Student: The target is a YodC family protein from Enterobacteriaceae, with the sequence: MSNNSGGLRFKVGDIVYLVSGGPSMSVAEQVRDFKAERGWYYTGHYKCQWFSGKKLDHGVFPEESLTSTPPKP

The starting nanobody is: QVQLVESGGGLVQAGGSLRLSCAASGFTSDDRYVHWYRQAPGKEREWVAAIDMDDGYTHYADSVKGRFTISRDNAKNTVYLQMNSLKPEDTAVYYCNVIELLEVHRARSYWGQGTQVTVSS

Modelled complex:
């Protein structure tokens, strides 16, 4: 029962960008995983979504790949 | 000035239905997407559904597929979330989030105040 996302850099609903460039994305999930010795924990990865034509594409990215500031074109 | 108001929440028995509304106006761009999110007490916010305001394409989280339908009425600047076959685990505050895409590779994000949905067993 870990619901503490206060230490996480990004929250569900935030607008983020890949540091390498690309579209505006919405954070859809702060990714968790499970280890027997630790229980559930946040991995530092985020599921992000964006519209690509008529599709809602998604990807899972590490925190280090993301920024809240639009990259230069 | 952008204004965004959610409504339609309430108390309903399991198996029942509710329709949420998100009335949103004052945007300077026609290129908008609308998401619904929800947050139950003690839990992290969860994405529920999305709609492209231009062509009406819809997308849903697995937990709500087949039960919830997102739709829009552009004449009224309103997005709806029809929630059917409601379960106690759908109990949450539901938030409308409008993403306005701007011409300079930027997005603005707007949030409503939230509307409470309570599903009793």
């Amino acid at each position: 029962m870990s619901n503490n996302s206060g230490g996480l850099r990004f929250k569900v609903g935030d607008i983020v960008y890949l540091v390498s460039g690309g579209p505006s994305m919405s954070v859809a999930e702060q990714v968790r995983d499970f280890k027997a010795e630790r229980g559930w924990y946040y991995t530092g990865h985020y599921k992000c979504q964006w519209f690509s034509g008529k599709k809602l594409d998604h990807g899972v990215f590490p925190e280090e790949s993301l920024t809240s500031t639009p990259p230069k074109p | 000035q952008v204004q965004l108001v959610e409504s339609g929440g309430g108390l309903v028995q399991a198996g029942g239905s509710l329709r949420l509304s998100c009335a949103a106006s004052g945007f300077t761009s026609d290129d908008r997407y609308v998401h619904w999110y929800r947050q139950a007490p003690g839990k992290e916010r969860e994405w529920v559904a999305a709609i492209d305001m231009d062509d009406g394409y819809t997308h849903y989280a697995d937990s709500v597929k087949g039960r919830f339908t997102i739709s829009r009425d552009n004449a009224k600047n309103t997005v709806y979330l029809q929630m059917n076959s409601l379960k106690p685990e759908d109990t949450a505050v539901y938030y409308c989030n409008v993403i306005e895409l701007l011409e300079v590779h930027r997005a603005r994000s707007y949030w409503g105040q939230g509307t409470q949905v309570t599903v009793s067993s």

All structures and binding effects discussed here are predicted by computation, not measured in a laboratory.

Numbering sequentially along each chain, what do the binder substitutions Y33D and Y57H do?

Tutor: The design comes out far behind the starting sequence in the prediction. Binder Tyr33 originally rests against target Phe51, while binder Tyr57 touches and hydrogen-bonds to target Lys54. With both replaced, the binder has no reliable placement, and either loss could be responsible.

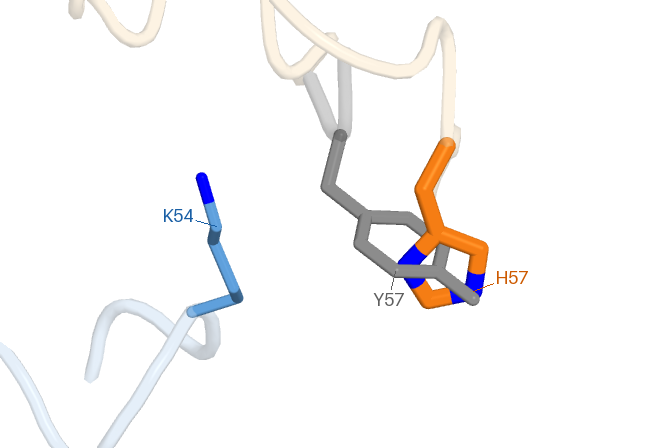
Y57H is shown beside target Lys54, with the old side chain in gray, the new one in orange and the target in blue. These views use one predicted model apiece and draw its polar contacts as dashes; the text goes by what most predictions agree on, which may be fewer bonds.

Student: What about D52N with D55S?

Tutor: These come out about level, so the starting design remains the parent sequence. Asn52 keeps the aspartate's contact with target Phe51 and adds a hydrogen bond to the backbone of target Gly53, while Ser55 gives up a faint contact with target Lys54. The extra bond brings no evident net gain.

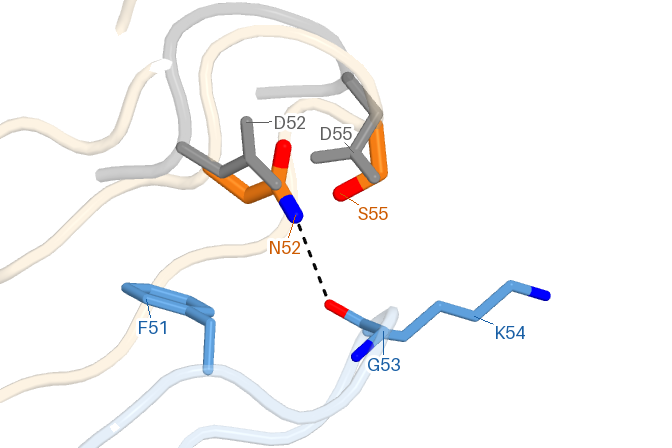
D52N and D55S appear with target Phe51, Gly53 and Lys54.

Student: How do Y33S and S109R fare?

Tutor: The prediction puts them far behind, with no dependable binding arrangement. Serine removes the ring that lay against target Phe51, and arginine puts a long, charged chain where binder Ser109 met target Ile15. Either might disturb these nonpolar contacts.

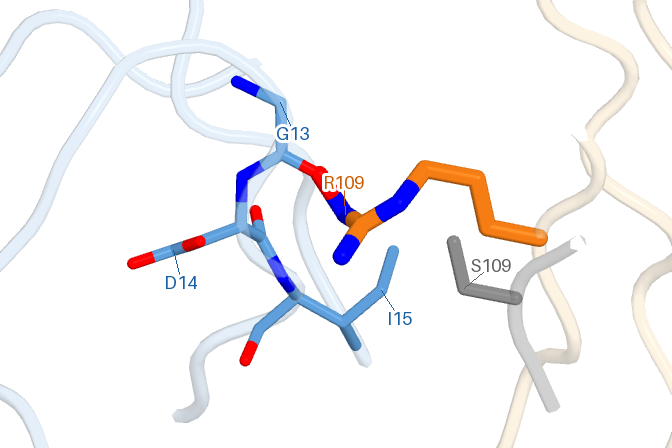
S109R is drawn with target Gly13, Asp14 and Ile15.

Student: And L101H with R106Y, both in CDR3?

Tutor: That design comes out behind the parent sequence. Binder Leu101 has no consistent target contact, whereas Arg106 lies against target Pro70. The variant's position is uncertain, so a lost contact and an altered loop shape are both possible explanations.

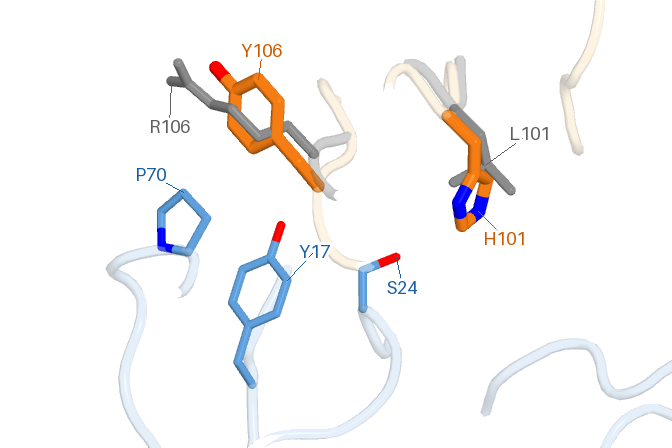
R106Y and L101H are shown with target Tyr17, Ser24 and Pro70.

Student: What happens with D52A and V104Y?

Tutor: This pair comes out ahead in the prediction and gives the new parent sequence. Ala52 still touches target Phe51, without holding a negative charge beside the ring. Tyr104 reaches target Pro73, where valine had no lasting contact, and aromatic rings often sit well against proline. Either substitution, or both, may supply the gain.

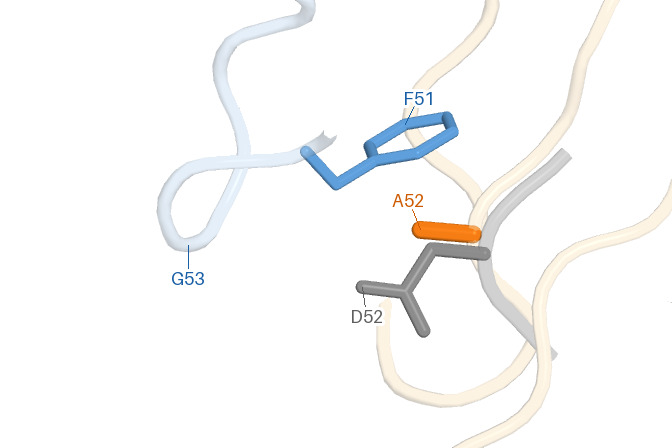
D52A appears beside target Phe51 and Gly53.

Student: From there, what do Y33L and Y104D do?

Tutor: They fall far behind, and the binder cannot be placed with confidence. The tyrosines they replace contact target Phe51 and Pro73, respectively. Leucine is nonpolar but differently shaped, and aspartate offers proline little surface, so both contacts may suffer.

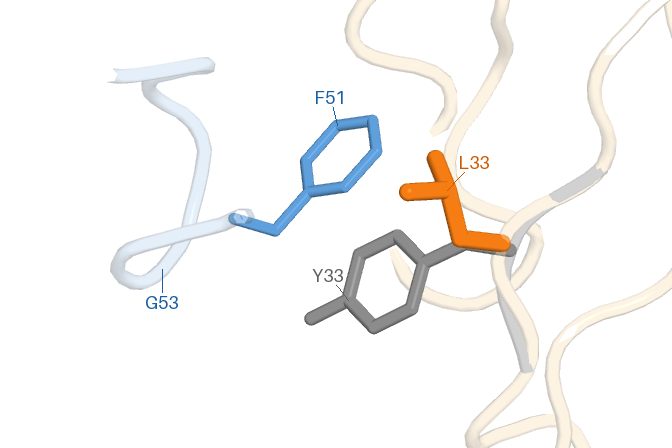
Y33L is overlaid on the earlier design's pose, with target Phe51 and Gly53.

Student: How about A50D and Y57F in CDR2?

Tutor: The design lands far behind the parent sequence, without a trustworthy pose. Binder Ala50 sits against target Phe51, where aspartate would probably bury a charge. Phenylalanine keeps the ring that meets target Lys54 and seems the milder change, though the two effects are not separated.

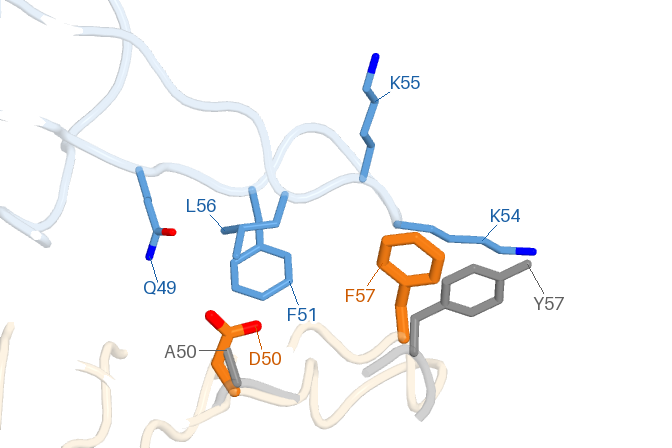
A50D and Y57F are laid onto the earlier design's pose, with target Gln49, Phe51, Lys54, Lys55 and Leu56.

Student: What comes of H59L with Y104F?

Tutor: It comes out far behind in the prediction. Binder His59 touches target Phe51, Lys55 and Leu56 and hydrogen-bonds to the backbone of Lys54, but leucine keeps only the Leu56 contact. Binder Trp47, Ala50 and Tyr57 also lose their respective contacts with target Leu56, Phe51 and Lys54. Since Phe104 still meets target Pro73, position 59 is the likelier cause.

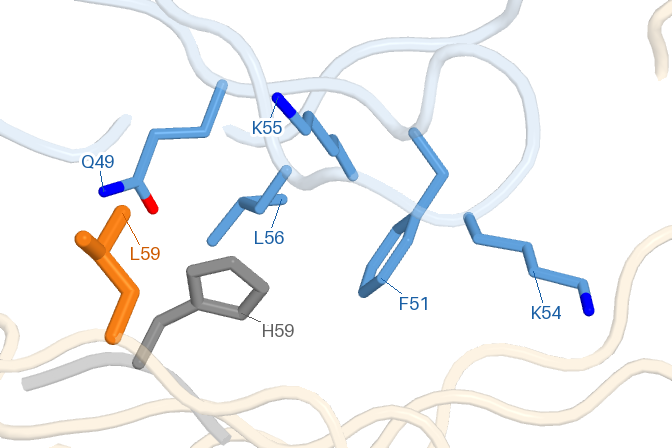
H59L is shown among target Gln49, Phe51, Lys54, Lys55 and Leu56.

Student: And H59R together with I99T?

Tutor: These also finish far behind, leaving no convincing placement. Arginine replaces the compact histidine with a long, positive chain near target Lys54 and Lys55, which may bring crowding or repulsion. Threonine adds polarity where binder Ile99 grazes target Ile15 and Ser26.

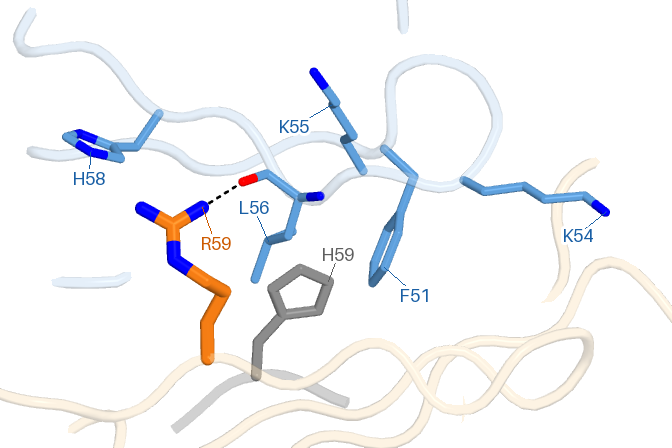
H59R appears with target Phe51, Lys54, Lys55, Leu56 and His58.

Student: What do I99V and Y104T give?

Tutor: The prediction has them roughly even with the parent sequence, which is retained. Val99 settles against target Ile15, which isoleucine only brushed, while Thr104 trades the contact with target Pro73 for slight ones with Pro23 and Ser24. A gain and a loss may cancel, or both may matter little.

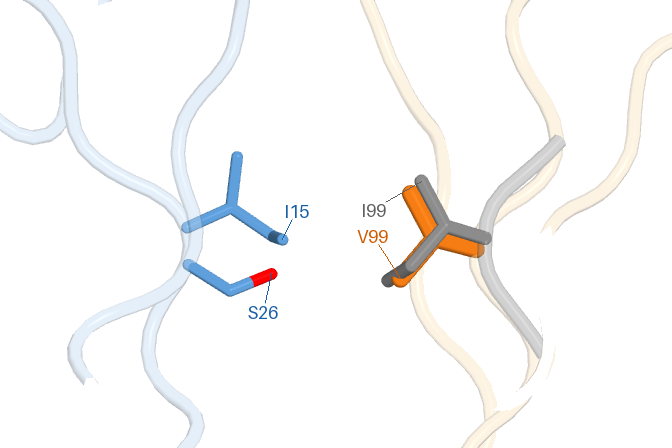
I99V is drawn beside target Ile15 and Ser26.

Student: How does the design with H59W and S109L do?

Tutor: It trails far behind, with no reliable pose. Tryptophan may be too bulky for the histidine's place among target Phe51, Lys55 and Leu56. Leucine could suit target Ile15 chemically, but needs more room than the serine it replaces.

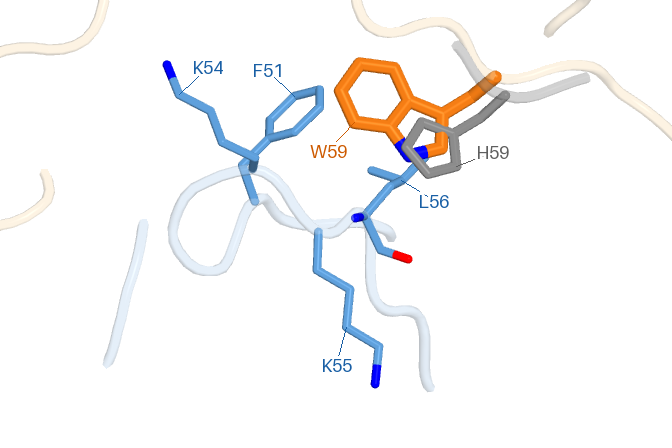
H59W is shown with target Phe51, Lys54, Lys55 and Leu56.

Student: What about Y33E and I51L?

Tutor: They come out ahead in the prediction, and both enter the parent sequence. Glu33 lies against target Phe51 as tyrosine did, and binder Leu51, like isoleucine, only skims that ring. The contacts do not explain the gain. Glutamate's two methylene groups might meet the ring while its charge stays in water, which is harder for the shorter aspartate, but I51L could also contribute.

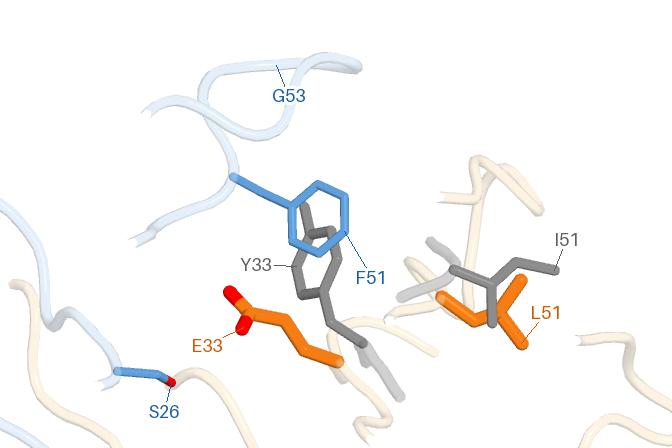
Y33E and I51L appear with target Ser26, Phe51 and Gly53.

Student: What happens when D55S is paired with I99V?

Tutor: This design comes out ahead and becomes the parent sequence. Neither residue at binder position 55 holds a target contact, and both isoleucine and valine at 99 meet target Ile15 here, so the contacts offer no clear reason. Each substitution appeared earlier in a design that came out level, suggesting that their value depends on the surrounding sequence.

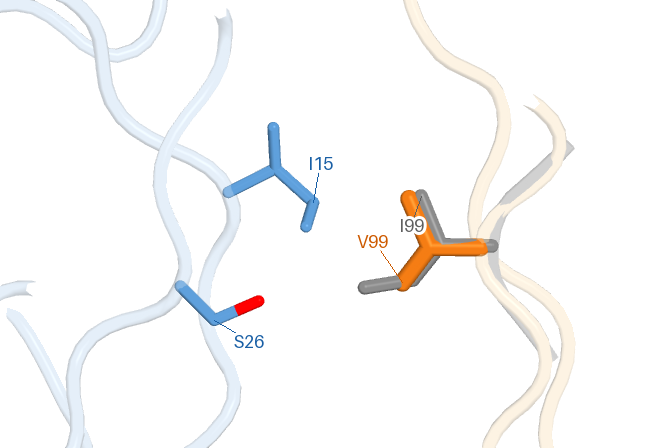
I99V is shown next to target Ile15 and Ser26.

Student: And A50E with Y104T?

Tutor: The prediction places that pair far behind, with the binder's position unresolved. Glutamate brings size and charge to where Ala50 meets target Phe51, and threonine removes the ring on target Pro73. Y104T was tolerated alongside I99V earlier, which points toward A50E without proving it.

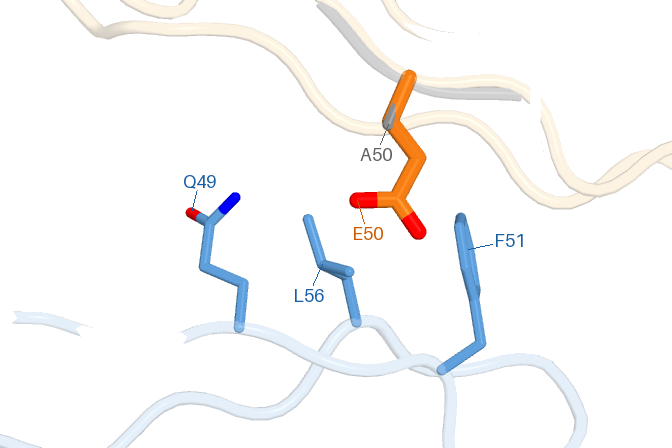
A50E is overlaid on the earlier design's pose, with target Gln49, Phe51 and Leu56.

Student: How do A50D and Y57W compare?

Tutor: They come out far behind the parent sequence, again lacking a dependable pose. Tryptophan enlarges the ring beside target Lys54 and may contribute. Still, an acid at binder position 50 has now fared badly with different partners, suggesting that this spot against target Phe51 suits a small, uncharged residue.

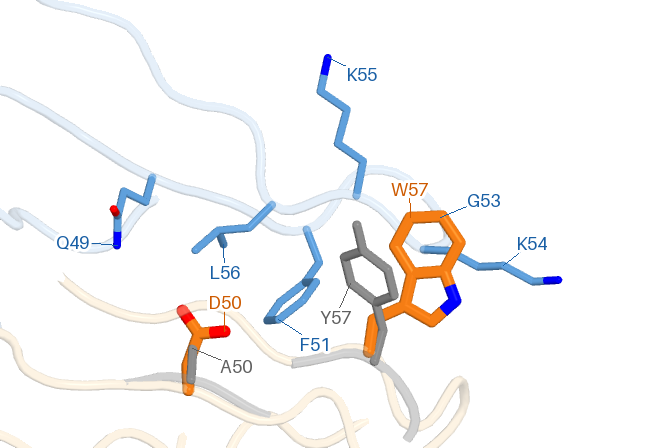
Y57W and A50D are laid onto the earlier design's pose, with target Gln49, Phe51, Gly53, Lys54, Lys55 and Leu56.

Student: What is the result of E33L and Y104H?

Tutor: The design ends up far behind, and its placement is uncertain. Leucine replaces the glutamate against target Phe51, while histidine offers target Pro73 a smaller, more polar ring than tyrosine. Leucine's branching may fit poorly, but both designs containing Leu33 also change position 104, so the cause stays open.

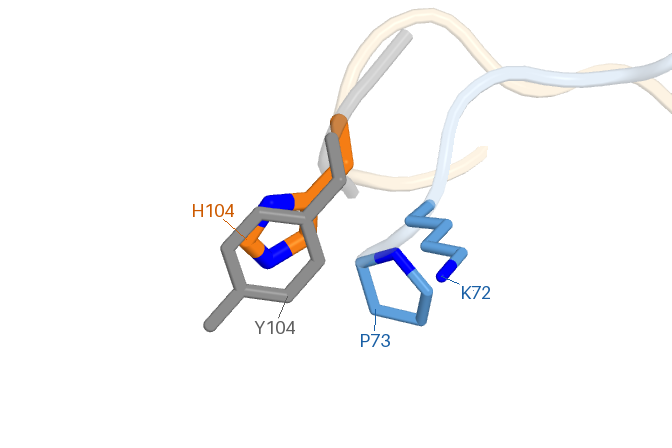
Y104H appears beside target Lys72 and Pro73.

Student: What about L51D with R106T?

Tutor: These come out behind in the prediction. Binder Arg106 lies along target Pro71 and Pro73 and hydrogen-bonds to the Pro71 backbone, whereas threonine touches only Pro70. Binder Asp51 still just grazes target Phe51, and binder His59 regains its bond to the target Lys54 backbone. Losing arginine's reach is a plausible cause, though aspartate might also unsettle the nanobody's fold.

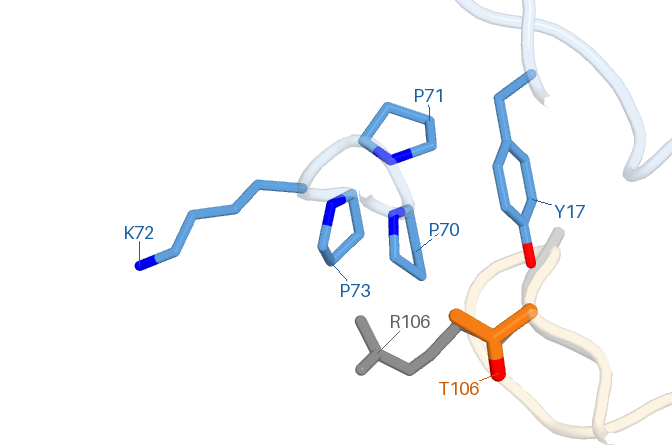
R106T is drawn with target Tyr17, Pro70, Pro71, Lys72 and Pro73.

Student: How do Y104G and S109K fare?

Tutor: They finish far behind the parent sequence. Lys109 keeps the contact with target Ile15 and adds a salt bridge to target Asp14, but Gly104 loses target Pro73 and may make CDR3 more flexible. A new salt bridge does not guarantee better predicted binding.

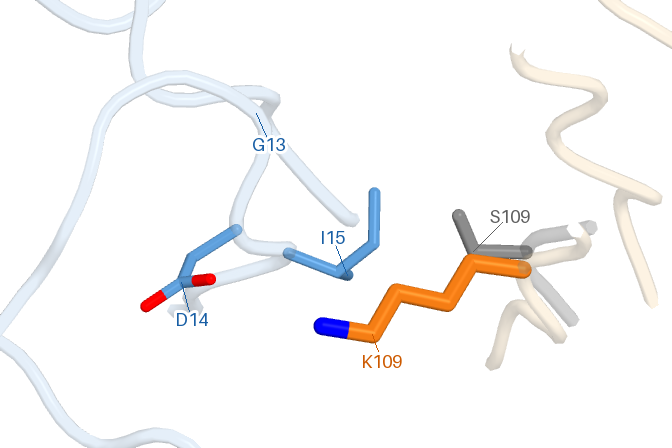
S109K is shown with target Gly13, Asp14 and Ile15.

Student: And A52E with S109P?

Tutor: That design comes out far behind in the prediction, with no credible pose. Glutamate puts a charged chain, longer than the original aspartate, where Ala52 meets target Phe51. Proline removes a backbone hydrogen-bond donor and may distort the binder beside target Ile15. Either could account for the result.

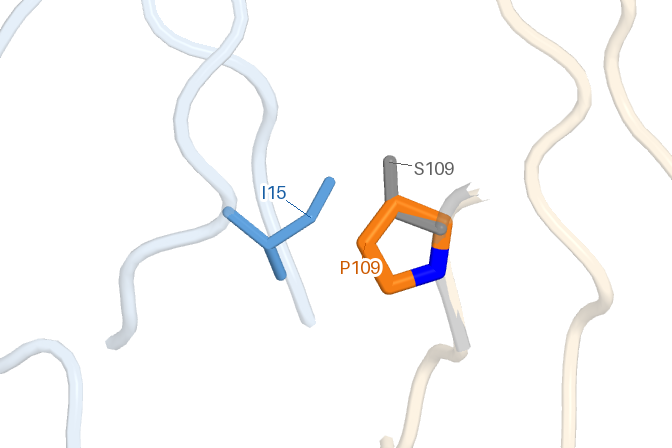
S109P is overlaid on the earlier design's pose, beside target Ile15.

Student: Which design is best overall?

Tutor: The one carrying Y33E, I51L, D52A, D55S, I99V and V104Y comes out far ahead of the start, with a confidently predicted interface. Its sequence is: QVQLVESGGGLVQAGGSLRLSCAASGFTSDDREVHWYRQAPGKEREWVAALAMDSGYTHYADSVKGRFTISRDNAKNTVYLQMNSLKPEDTAVYYCNVVELLEYHRARSYWGQGTQVTVSS

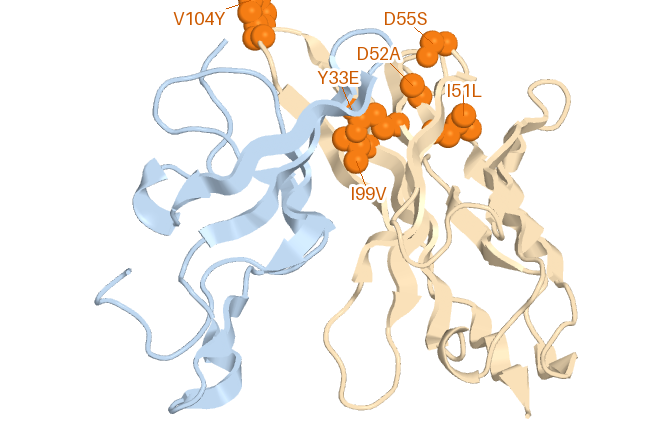
The whole final complex shows the target in pale blue, the binder in pale orange and the side chains that differ from the start as orange spheres.

Student: What does this target want from a binder?

Tutor: The predictions favor a close fit around target Phe51, with small alanines at binder positions 50 and 52 and glutamate at 33, where tyrosine also serves. Nearby, they favor keeping binder Tyr57 against target Lys54 and the compact His59 ring against target Leu56.

In CDR3, they favor modest side chains, Val99 and Ser109, against target Ile15. Longer ones reach the target's prolines, with aromatic Tyr104 on Pro73 and Arg106 bonding to the Pro71 backbone. Binder His105 also meets target Gly22 and Pro23, and the backbone of binder Ala107 hydrogen-bonds to target Tyr17. In the framework, Tyr37, Arg45 and Trp111 cover target Val12 and Gly13, while Trp47 meets target Ala28, Gln49 and Leu56, though no substitution tests these supporting contacts.

The predictions disfavor designs with an acid at binder position 50, a replacement for His59 or Arg106, a large residue or proline at 109, or aspartate, serine or leucine at 33. Because the substitutions all come in pairs, each of these preferences is an inference.